# Designing an antibody against a bacterial BON domain-containing protein

The target is a bacterial BON domain-containing protein: MDQSNDPADVEMTRKIRDAITSSEGLSVNARNVKVITQGGSVVLRGPVESEQEKQTIESIARNAAGGGRVDNQLEVAPGT

The starting antibody Fv, numbered sequentially along each chain: VH: DVQLQESGPSLVKPSQTLSLTCSVTGDSINSDMWSWIRKFPGNRLEYMGYVVPGGVKFYNPSLKSRISITRDTSKNQYYLDLNSVTTEDTATYYCANGSLVYWGQGTLVTVSA VL: DIVLTQSPATLSVTPGNSVSLSCRASQSVYRFLHWYQQKSHESPRLLIKYASKLESGIPSRFRGRGRGTRFRLSINSVETEDFGMYFCQQDKKPPLTFGGGTKLEIK

Modelled complex:
């Protein structure tokens, strides 16, 4: 899934990015995960440090997306 | 079905720590983000911060050095600690879920000598 | 922080008439602007989400519009239960912020 150029999708991506970068306690990798939005659907990609961190990012994204679909493709890759 | 209820002291002295509990029923606190909001005299609302499953947090920068939000999943509760209070912290304190759809009834906390 | 400025501060209306409340954001919040009602001794109640989407259970006389930095809440044919405080709230960027409120009161 590629990032849509639809203004609503671009705006949602930015909202999710703002929520992630504003949160405390996330690793550098988690703060830099990819957020891809198309047609209101959200995909999360990239490395995170733990399964807990993977679930944390999903929770932040779902809250920011207002209950929209979130496909969590984050991969646990500690120390990378 | 989700219900939130604030509890804690209604009077706190300056320089002490204001501590409140939010009890959640009808849902697990692992299923959402959980927030604290306060309303000052004069109807100004301030978002204080949130906690997420796994313990990740956001604190309003205006409160960052004084605020702590924690949770206890075994009791299905989350907590607000606000350190070093002054009379300017007198407000009605609300707990709410992440989307601010479900709110507690609010509890007035007065900070007075 | 994104500052939300609501006007007017107080709005007096006779039941049956219609009103419009304003909220202006200090920077674009796109459509991420929400409206709450708070009556005396009650918790805030979500009315409108995402600028224009009516929350479930909210009467259709409430209507929101706007995008970016300028938003309005309209109430057609105000009813006696509508009196109270109205707040706009943005969640585009943390910290989440609220407007200063508009008090809707009986004329």
């Amino acid at each position: 899934m590629d990032q849509s150029n639809d203004p609503a999708d671009v705006e949602m991506t930015r909202k999710i990015r703002d929520a992630i970068t504003s949160s405390e306690g996330l690793s550098v990798n988690a703060r830099n995960v990819k957020v891809i939005t198309q047609g209101g659907s959200v995909v999360l990609r990239g490395p995170v440090e733990s399964e807990q961190e993977k679930q944390t990012i999903e929770s932040i994204a779902r809250n920011a997306a207002g209950g929209g679909r979130v496909d969590n493709q984050l991969e646990v890759a500690p120390g990378t | 079905d989700v219900q939130l209820q604030e509890s804690g002291p209604s009077l706190v002295k300056p320089s002490q720590t204001l501590s409140l509990t939010c009890s959640v029923t009808g849902d697990s606190i692992n299923s959402d983000m959980w927030s604290w909001i306060r309303k000052f005299p004069g109807n100004r609302l301030e978002y204080m911060g949130y906690v997420v499953p796994g313990g990740v947090k956001f604190y309003n920068p205006s409160l960052k050095s004084r605020i702590s939000i924690t949770r206890d999943t075994s009791k299905n509760q989350y907590y607000l600690d606000l350190n070093s209070v002054t009379t300017e912290d007198t407000a009605t304190y609300y707990c709410a879920n992440g989307s601010l759809v479900y709110w507690g009834q609010g509890t007035l906390v007065t900070v007075s000598a | 922080d994104i500052v939300l400025t609501q006007s007017p501060a107080t709005l007096s209306v006779t039941p049956g008439n219609s009103v419009s409340l304003s909220c202006r954001a200090s920077q674009s919040v796109y459509r991420f602007l929400h409206w709450y009602q708070q009556k005396s001794h009650e918790s805030p109640r979500l009315l409108i989400k995402y600028a224009s989407k009516l929350e479930s259970g909210i009467p259709s006389r409430f209507r929101g519009r706007g995008r970016g930095t300028r938003f309005r809440l309209s109430i057609n044919s105000v009813e006696t239960e509508d009196f109270g405080m109205y707040f706009c709230q943005q969640d585009k960027k943390p910290p989440l912020t609220f407007g200063g409120g508009t008090k809707l009161e009986i004329k």

Every structure here is a computer model, and every binding outcome is a prediction drawn from those models.

## Around the edges of the interface

The first variant pairs heavy-chain Phe58Tyr with light-chain Tyr50Leu. Phe58 rests against target Ser22, while Tyr50 grazes target Lys15, Ala65 and Gly66. Predicted binding is essentially unchanged, and the starting design remains the current lead. Tyr58 keeps the Ser22 contact and Leu50 makes no lasting one, suggesting that both sites have some latitude.

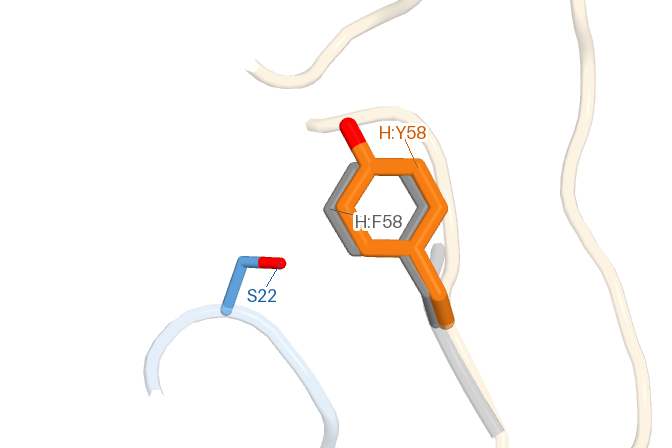
Heavy-chain Phe58Tyr beside target Ser22, with the old side chain in gray, the new one in orange and the target in blue. Only one of the repeated predictions is pictured each time, with dashes for its possible hydrogen bonds; the text follows the consensus of the predictions, so the two can differ.

Light-chain Tyr30His and Phe32Tyr alter two rings: Tyr30 lies against target Glu11, and Phe32 against Glu11, Met12 and Lys15. The pair is expected to reduce affinity. His30 reaches Ala8 and Glu11, but Tyr32 keeps only Lys15. Light-chain Arg67 loses its salt bridge to Glu11, and light-chain Lys92 switches from Asp18 to Glu11. Either mutation could be responsible.

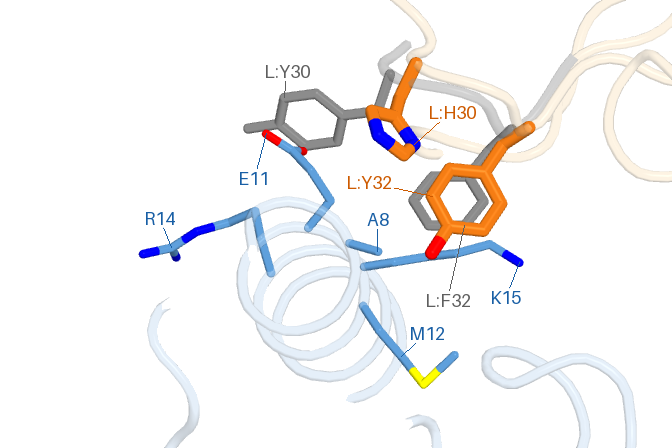
Light-chain Tyr30His and Phe32Tyr with target Ala8, Glu11, Met12, Arg14 and Lys15.

Heavy-chain Met33His replaces a side chain that leans on target Asn63. It is predicted to diminish binding. Histidine touches more of the target (Ser59, Ile60 and Asn63), but a rigid polar ring may fit this helix less well than flexible, hydrophobic methionine.

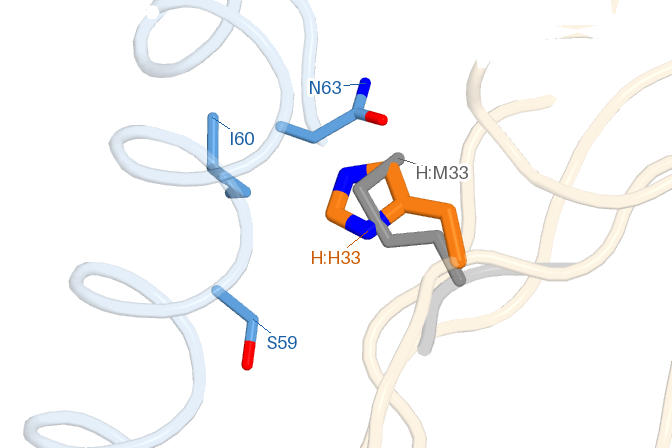
Heavy-chain Met33His near target Ser59, Ile60 and Asn63.

In the light chain, Asp91 forms a salt bridge with target Lys15, and Lys93 sits against target Asp18. Combining Asp91Asn with Lys93His is expected to reduce affinity. Both new residues hydrogen-bond to the same partners, but these largely neutral side chains probably give up useful charge attraction.

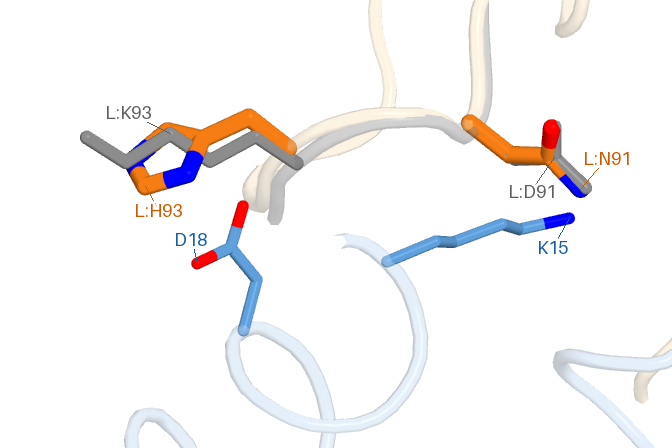
Light-chain Asp91Asn and Lys93His with target Lys15 and Asp18.

## CDR-H2 and CDR-L1

Heavy-chain Gly54Thr and Tyr59Glu change two marginal contacts, Gly54 with target Gln52 and Thr56, and Tyr59 with target Glu24. The variant is predicted to boost binding and becomes the current lead. Thr54 packs against Gln52, makes a backbone hydrogen bond with it and also hydrogen-bonds to Thr56, which loses its bond to heavy-chain Pro53. A small polar side chain plausibly suits this spot. Glu59 sits near the like-charged Glu24, and this pairing cannot separate the two mutations' contributions.

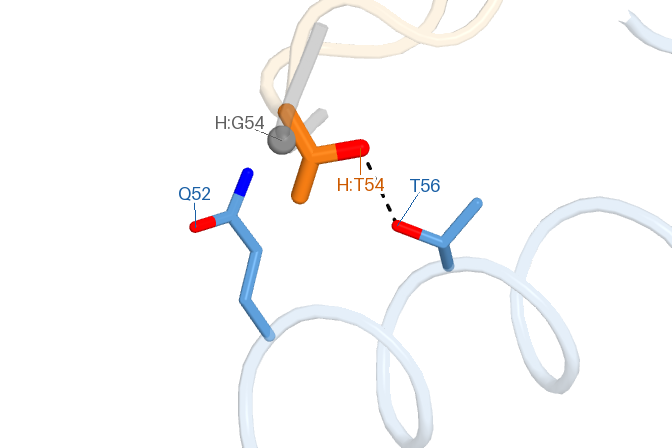
Heavy-chain Gly54Thr with target Gln52 and Thr56.

Heavy-chain Tyr50Phe removes a hydroxyl from a residue that hydrogen-bonds to target Ser23, while light-chain Tyr30Asn removes the ring on target Glu11. Together they are expected to reduce affinity sharply. Phe50 only brushes Ser23, and Asn30 touches and hydrogen-bonds to Glu11. The lost hydroxyl, the lost ring or both may be to blame.

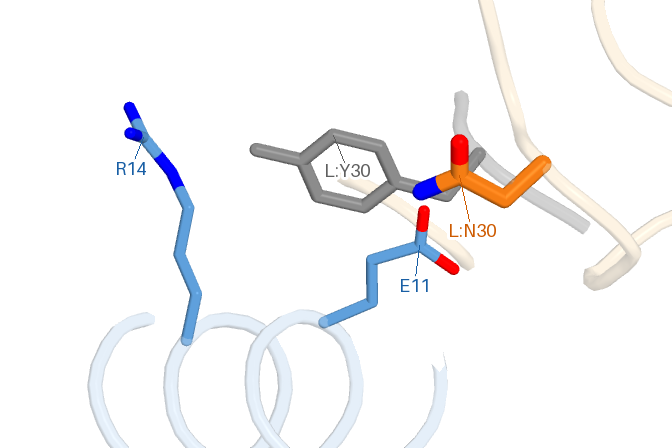
Light-chain Tyr30Asn near target Glu11 and Arg14.

Light-chain Phe32Tyr now appears alone, changing the ring that contacts target Glu11, Met12 and Lys15. It is predicted to diminish binding greatly. The model finds no reliable arrangement for the complex, so contacts cannot explain the drop.

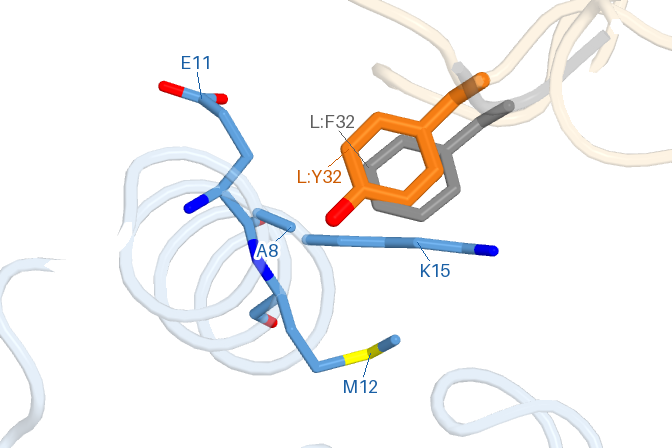
Light-chain Phe32Tyr with target Ala8, Glu11, Met12 and Lys15.

Light-chain Tyr30Met swaps the ring on target Glu11 for a flexible chain. This is expected to reduce affinity steeply, although Met30 touches both Glu11 and Arg14. Histidine, asparagine and methionine have all appeared here in losing variants, suggesting that tyrosine's broad ring matters.

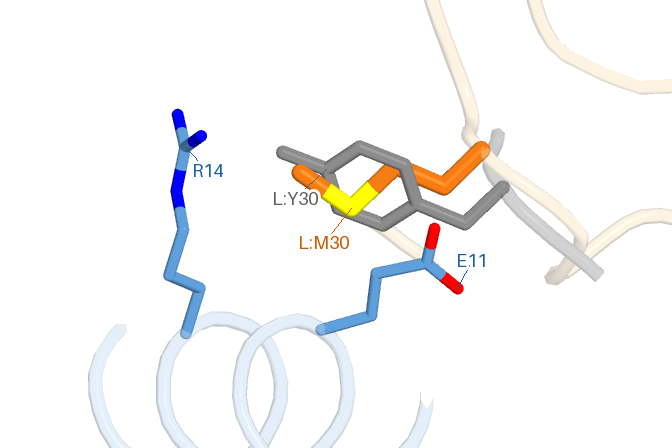
Light-chain Tyr30Met beside target Glu11 and Arg14.

## The CDR3 loops and their neighbors

Heavy-chain Gly98Arg adds a long side chain where glycine skims target Asn63. The mutation is predicted to diminish binding severely. Arg98 lies against Asn63 but forms no salt bridge, so its bulk and unpaired charge may be the problem.

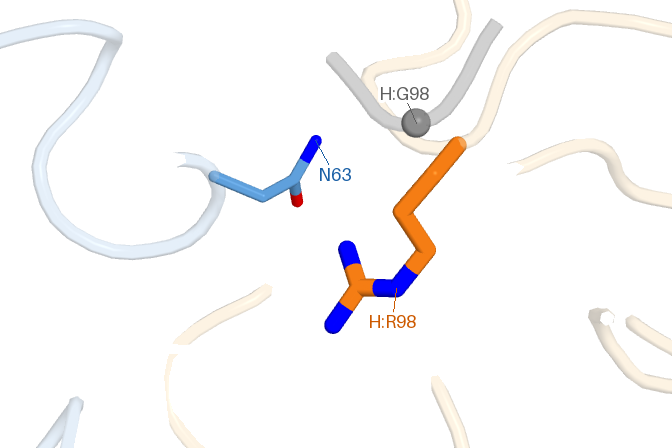
Heavy-chain Gly98Arg next to target Asn63.

Light-chain Phe32Tyr returns with light-chain Lys92Asp. In the current lead, Phe32 contacts target Glu11, Met12 and Lys15, and Lys92 only grazes Lys15 and Asp18. The combination is expected to enhance affinity and takes over as the current lead. Tyr32 rests on Lys15, while Asp92 forms a salt bridge and a backbone hydrogen bond with target Arg14. The bond between heavy-chain Tyr50 and target Ser23 disappears. Since Tyr32 alone fares badly in the model, Asp92 makes the difference, probably by pairing with Arg14. Whether it needs Tyr32 is untested.

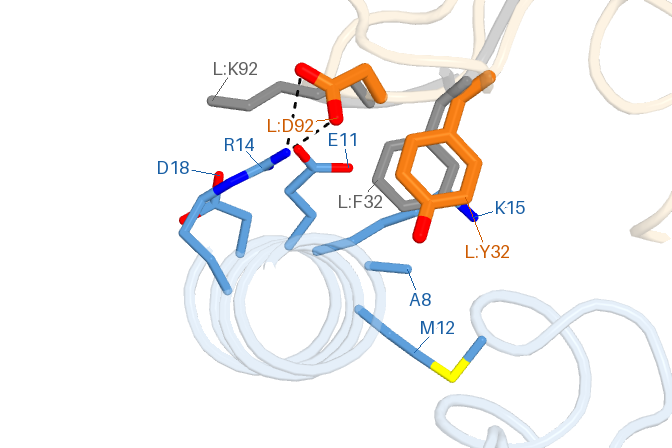
Light-chain Phe32Tyr and Lys92Asp with target Ala8, Glu11, Met12, Arg14, Lys15 and Asp18.

Heavy-chain Glu59Tyr and Ser99Gly replace the acid near target Glu24 and the serine that makes a backbone hydrogen bond with target Asn63. The pair is predicted to diminish binding substantially. Both new residues make only glancing contact. Heavy-chain Val52 also loses target Thr56, and heavy-chain Val56 loses Gly25 and Leu26, so a looser CDR-H2 may contribute.

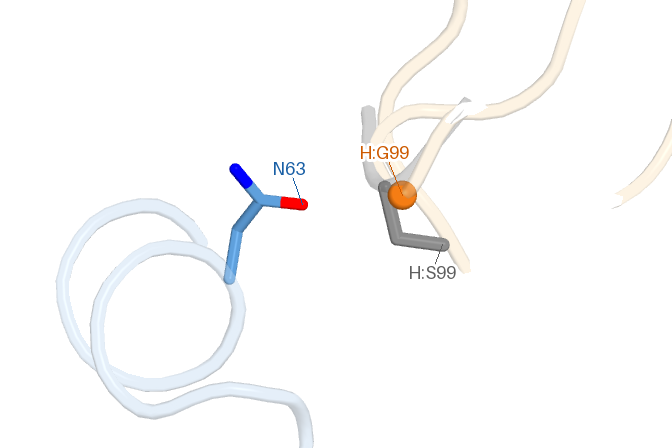
Heavy-chain Ser99Gly beside target Asn63.

## Back to CDR-H2 and the light-chain loops

Heavy-chain Glu59Tyr on its own removes the negative charge beside target Glu24. It is expected to reduce affinity by a wide margin, enough to account for the previous drop without Ser99Gly. Tyr59 hardly reaches Glu24, and the valines again lose Thr56 and Gly25, although heavy-chain Tyr50 regains Ser23. Charge alone would predict the opposite result, so position 59 may influence how the loop sits.

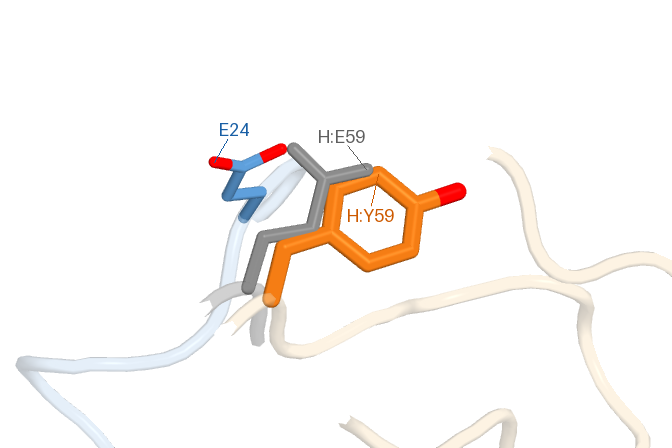
Heavy-chain Glu59Tyr near target Glu24.

Heavy-chain Thr54Gly removes the side chain hydrogen-bonded to target Thr56, and light-chain Arg31Gln changes a residue that brushes target Ala8, Glu11 and Met12. This variant is predicted to diminish binding. Both replacements touch the target only faintly. Heavy-chain Pro53 recovers its bond to Thr56, but Val52 loses its packing there. That fits a useful role for Thr54, though Arg31Gln may share the cost.

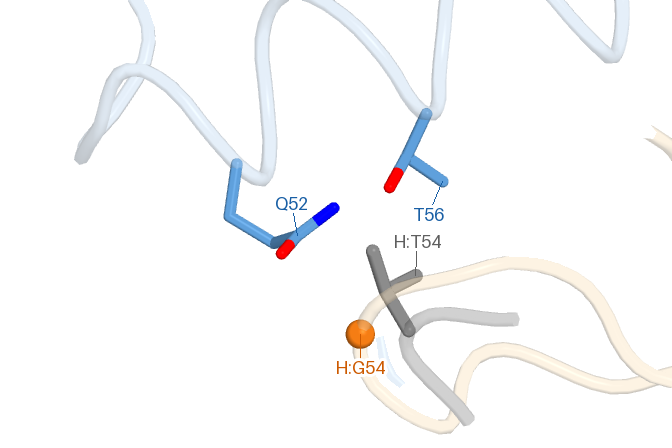
Heavy-chain Thr54Gly with target Gln52 and Thr56.

Light-chain Arg31Ala and Tyr32Gly trim the loosely engaged arginine and the ring on target Lys15. They are expected to reduce affinity considerably. Ala31 meets Glu11, Gly32 scarcely does, and the antibody shifts. Light-chain Tyr50 moves onto Ala8, Glu11 and Met12 while the heavy-chain valines lose their contacts. Bulk in this loop probably helps set the overall orientation.

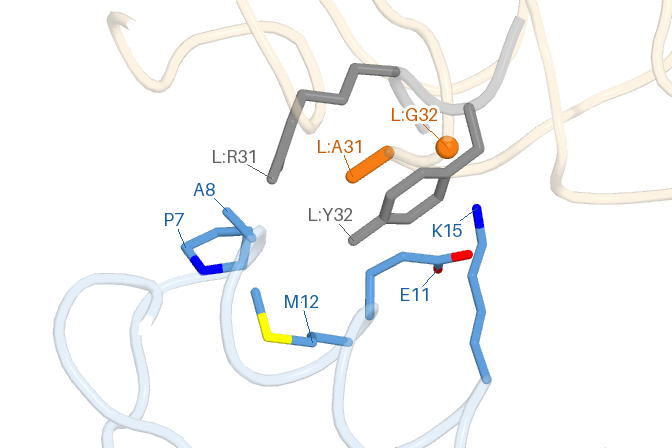
Light-chain Arg31Ala and Tyr32Gly with target Pro7, Ala8, Glu11, Met12 and Lys15.

Heavy-chain Pro53Leu and light-chain Leu96Asn change residues that have no persistent target contact. Expected affinity stays about level, and the current lead stands. Neither replacement engages the target, which likely explains the tolerance, although heavy-chain Asp32 gains a hydrogen bond to target Ser59.

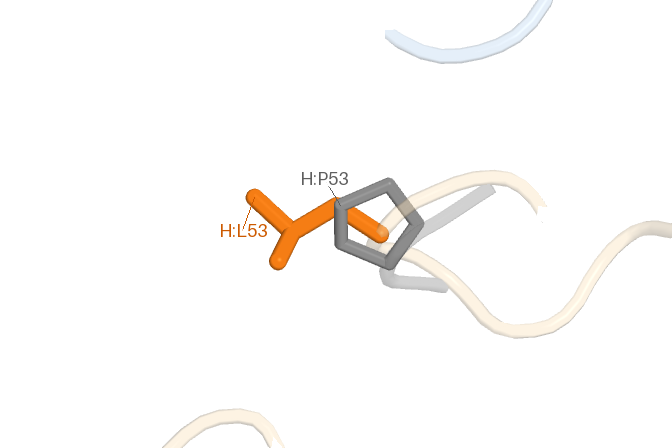
Heavy-chain Pro53Leu, with no target residue close enough to draw.

Heavy-chain Lys57His and Phe58Leu alter a backbone-to-backbone hydrogen-bond partner of target Glu24 and the ring on target Ser22. The pair is predicted to diminish binding markedly. His57 keeps the backbone bond and adds packing and another hydrogen bond to Glu24, while Leu58 still touches Ser22. The contacts do not explain the drop, though losing a positive charge or an aromatic ring could.

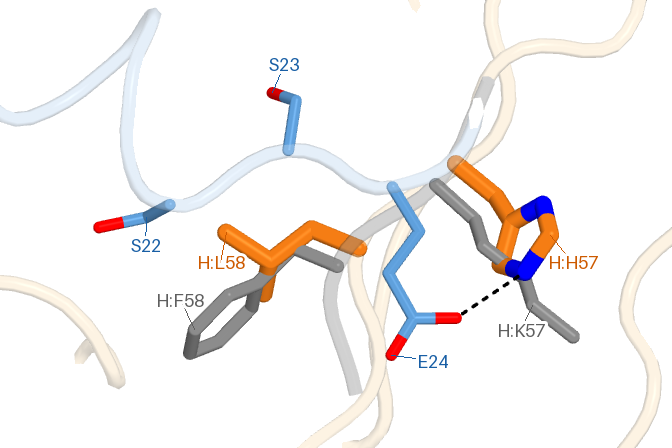
Heavy-chain Lys57His and Phe58Leu with target Ser22, Ser23 and Glu24.

Heavy-chain Glu59Arg reverses the charge beside target Glu24. It is expected to enhance affinity and becomes the current lead. Arg59 forms a salt bridge and a backbone hydrogen bond with Glu24, probably turning repulsion into attraction. Arginine thus ranks above glutamate, and glutamate above tyrosine, so charge explains only part of this position's preference.

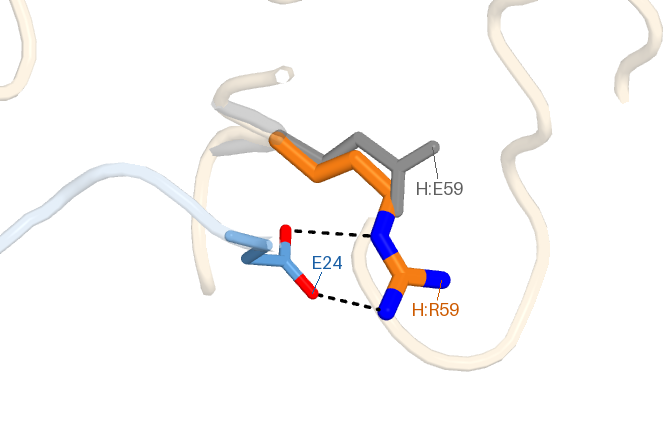
Heavy-chain Glu59Arg with target Glu24.

## The whole interface

The best design carries heavy-chain Gly54Thr and Tyr59Arg with light-chain Phe32Tyr and Lys92Asp. Its interface is modeled with confidence, and it is predicted to bind far better than the starting antibody.

Its sequence is: VH: DVQLQESGPSLVKPSQTLSLTCSVTGDSINSDMWSWIRKFPGNRLEYMGYVVPTGVKFRNPSLKSRISITRDTSKNQYYLDLNSVTTEDTATYYCANGSLVYWGQGTLVTVSA VL: DIVLTQSPATLSVTPGNSVSLSCRASQSVYRYLHWYQQKSHESPRLLIKYASKLESGIPSRFRGRGRGTRFRLSINSVETEDFGMYFCQQDDKPPLTFGGGTKLEIK

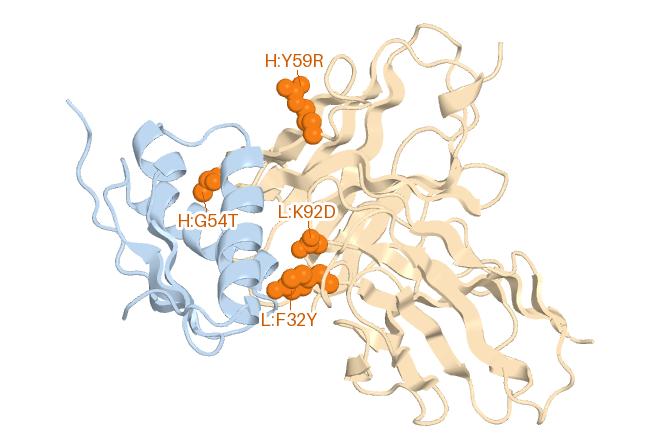
The final complex, with the target in pale blue, the antibody in pale orange and side chains that differ from the start as orange spheres.

On the target's first helix, the predictions favor acids at light-chain 91 and 92, facing Lys15 and Arg14, and tyrosine at light-chain 30 against Glu11. Light-chain 32 appears to need a ring over Lys15, with tyrosine succeeding only alongside Asp92.

At the target's Glu24 loop, they favor arginine at heavy-chain 59, with Lys57 and an aromatic residue at 58 retained. On the helix from Gln52 to Asn63, they favor heavy-chain Thr54 for hydrogen bonding, flanked by Val52 and Val56 for packing, plus flexible Met33 and compact Gly98.

The models argue against tyrosine at heavy-chain 59, arginine at heavy-chain 98, stripping the CDR-L1 rings, and neutralizing light-chain 91 and 93 together. Extra contacts alone are a poor guide: the predicted gains come in variants that add a well-placed hydrogen bond or salt bridge while keeping CDR-H2 packed against the target.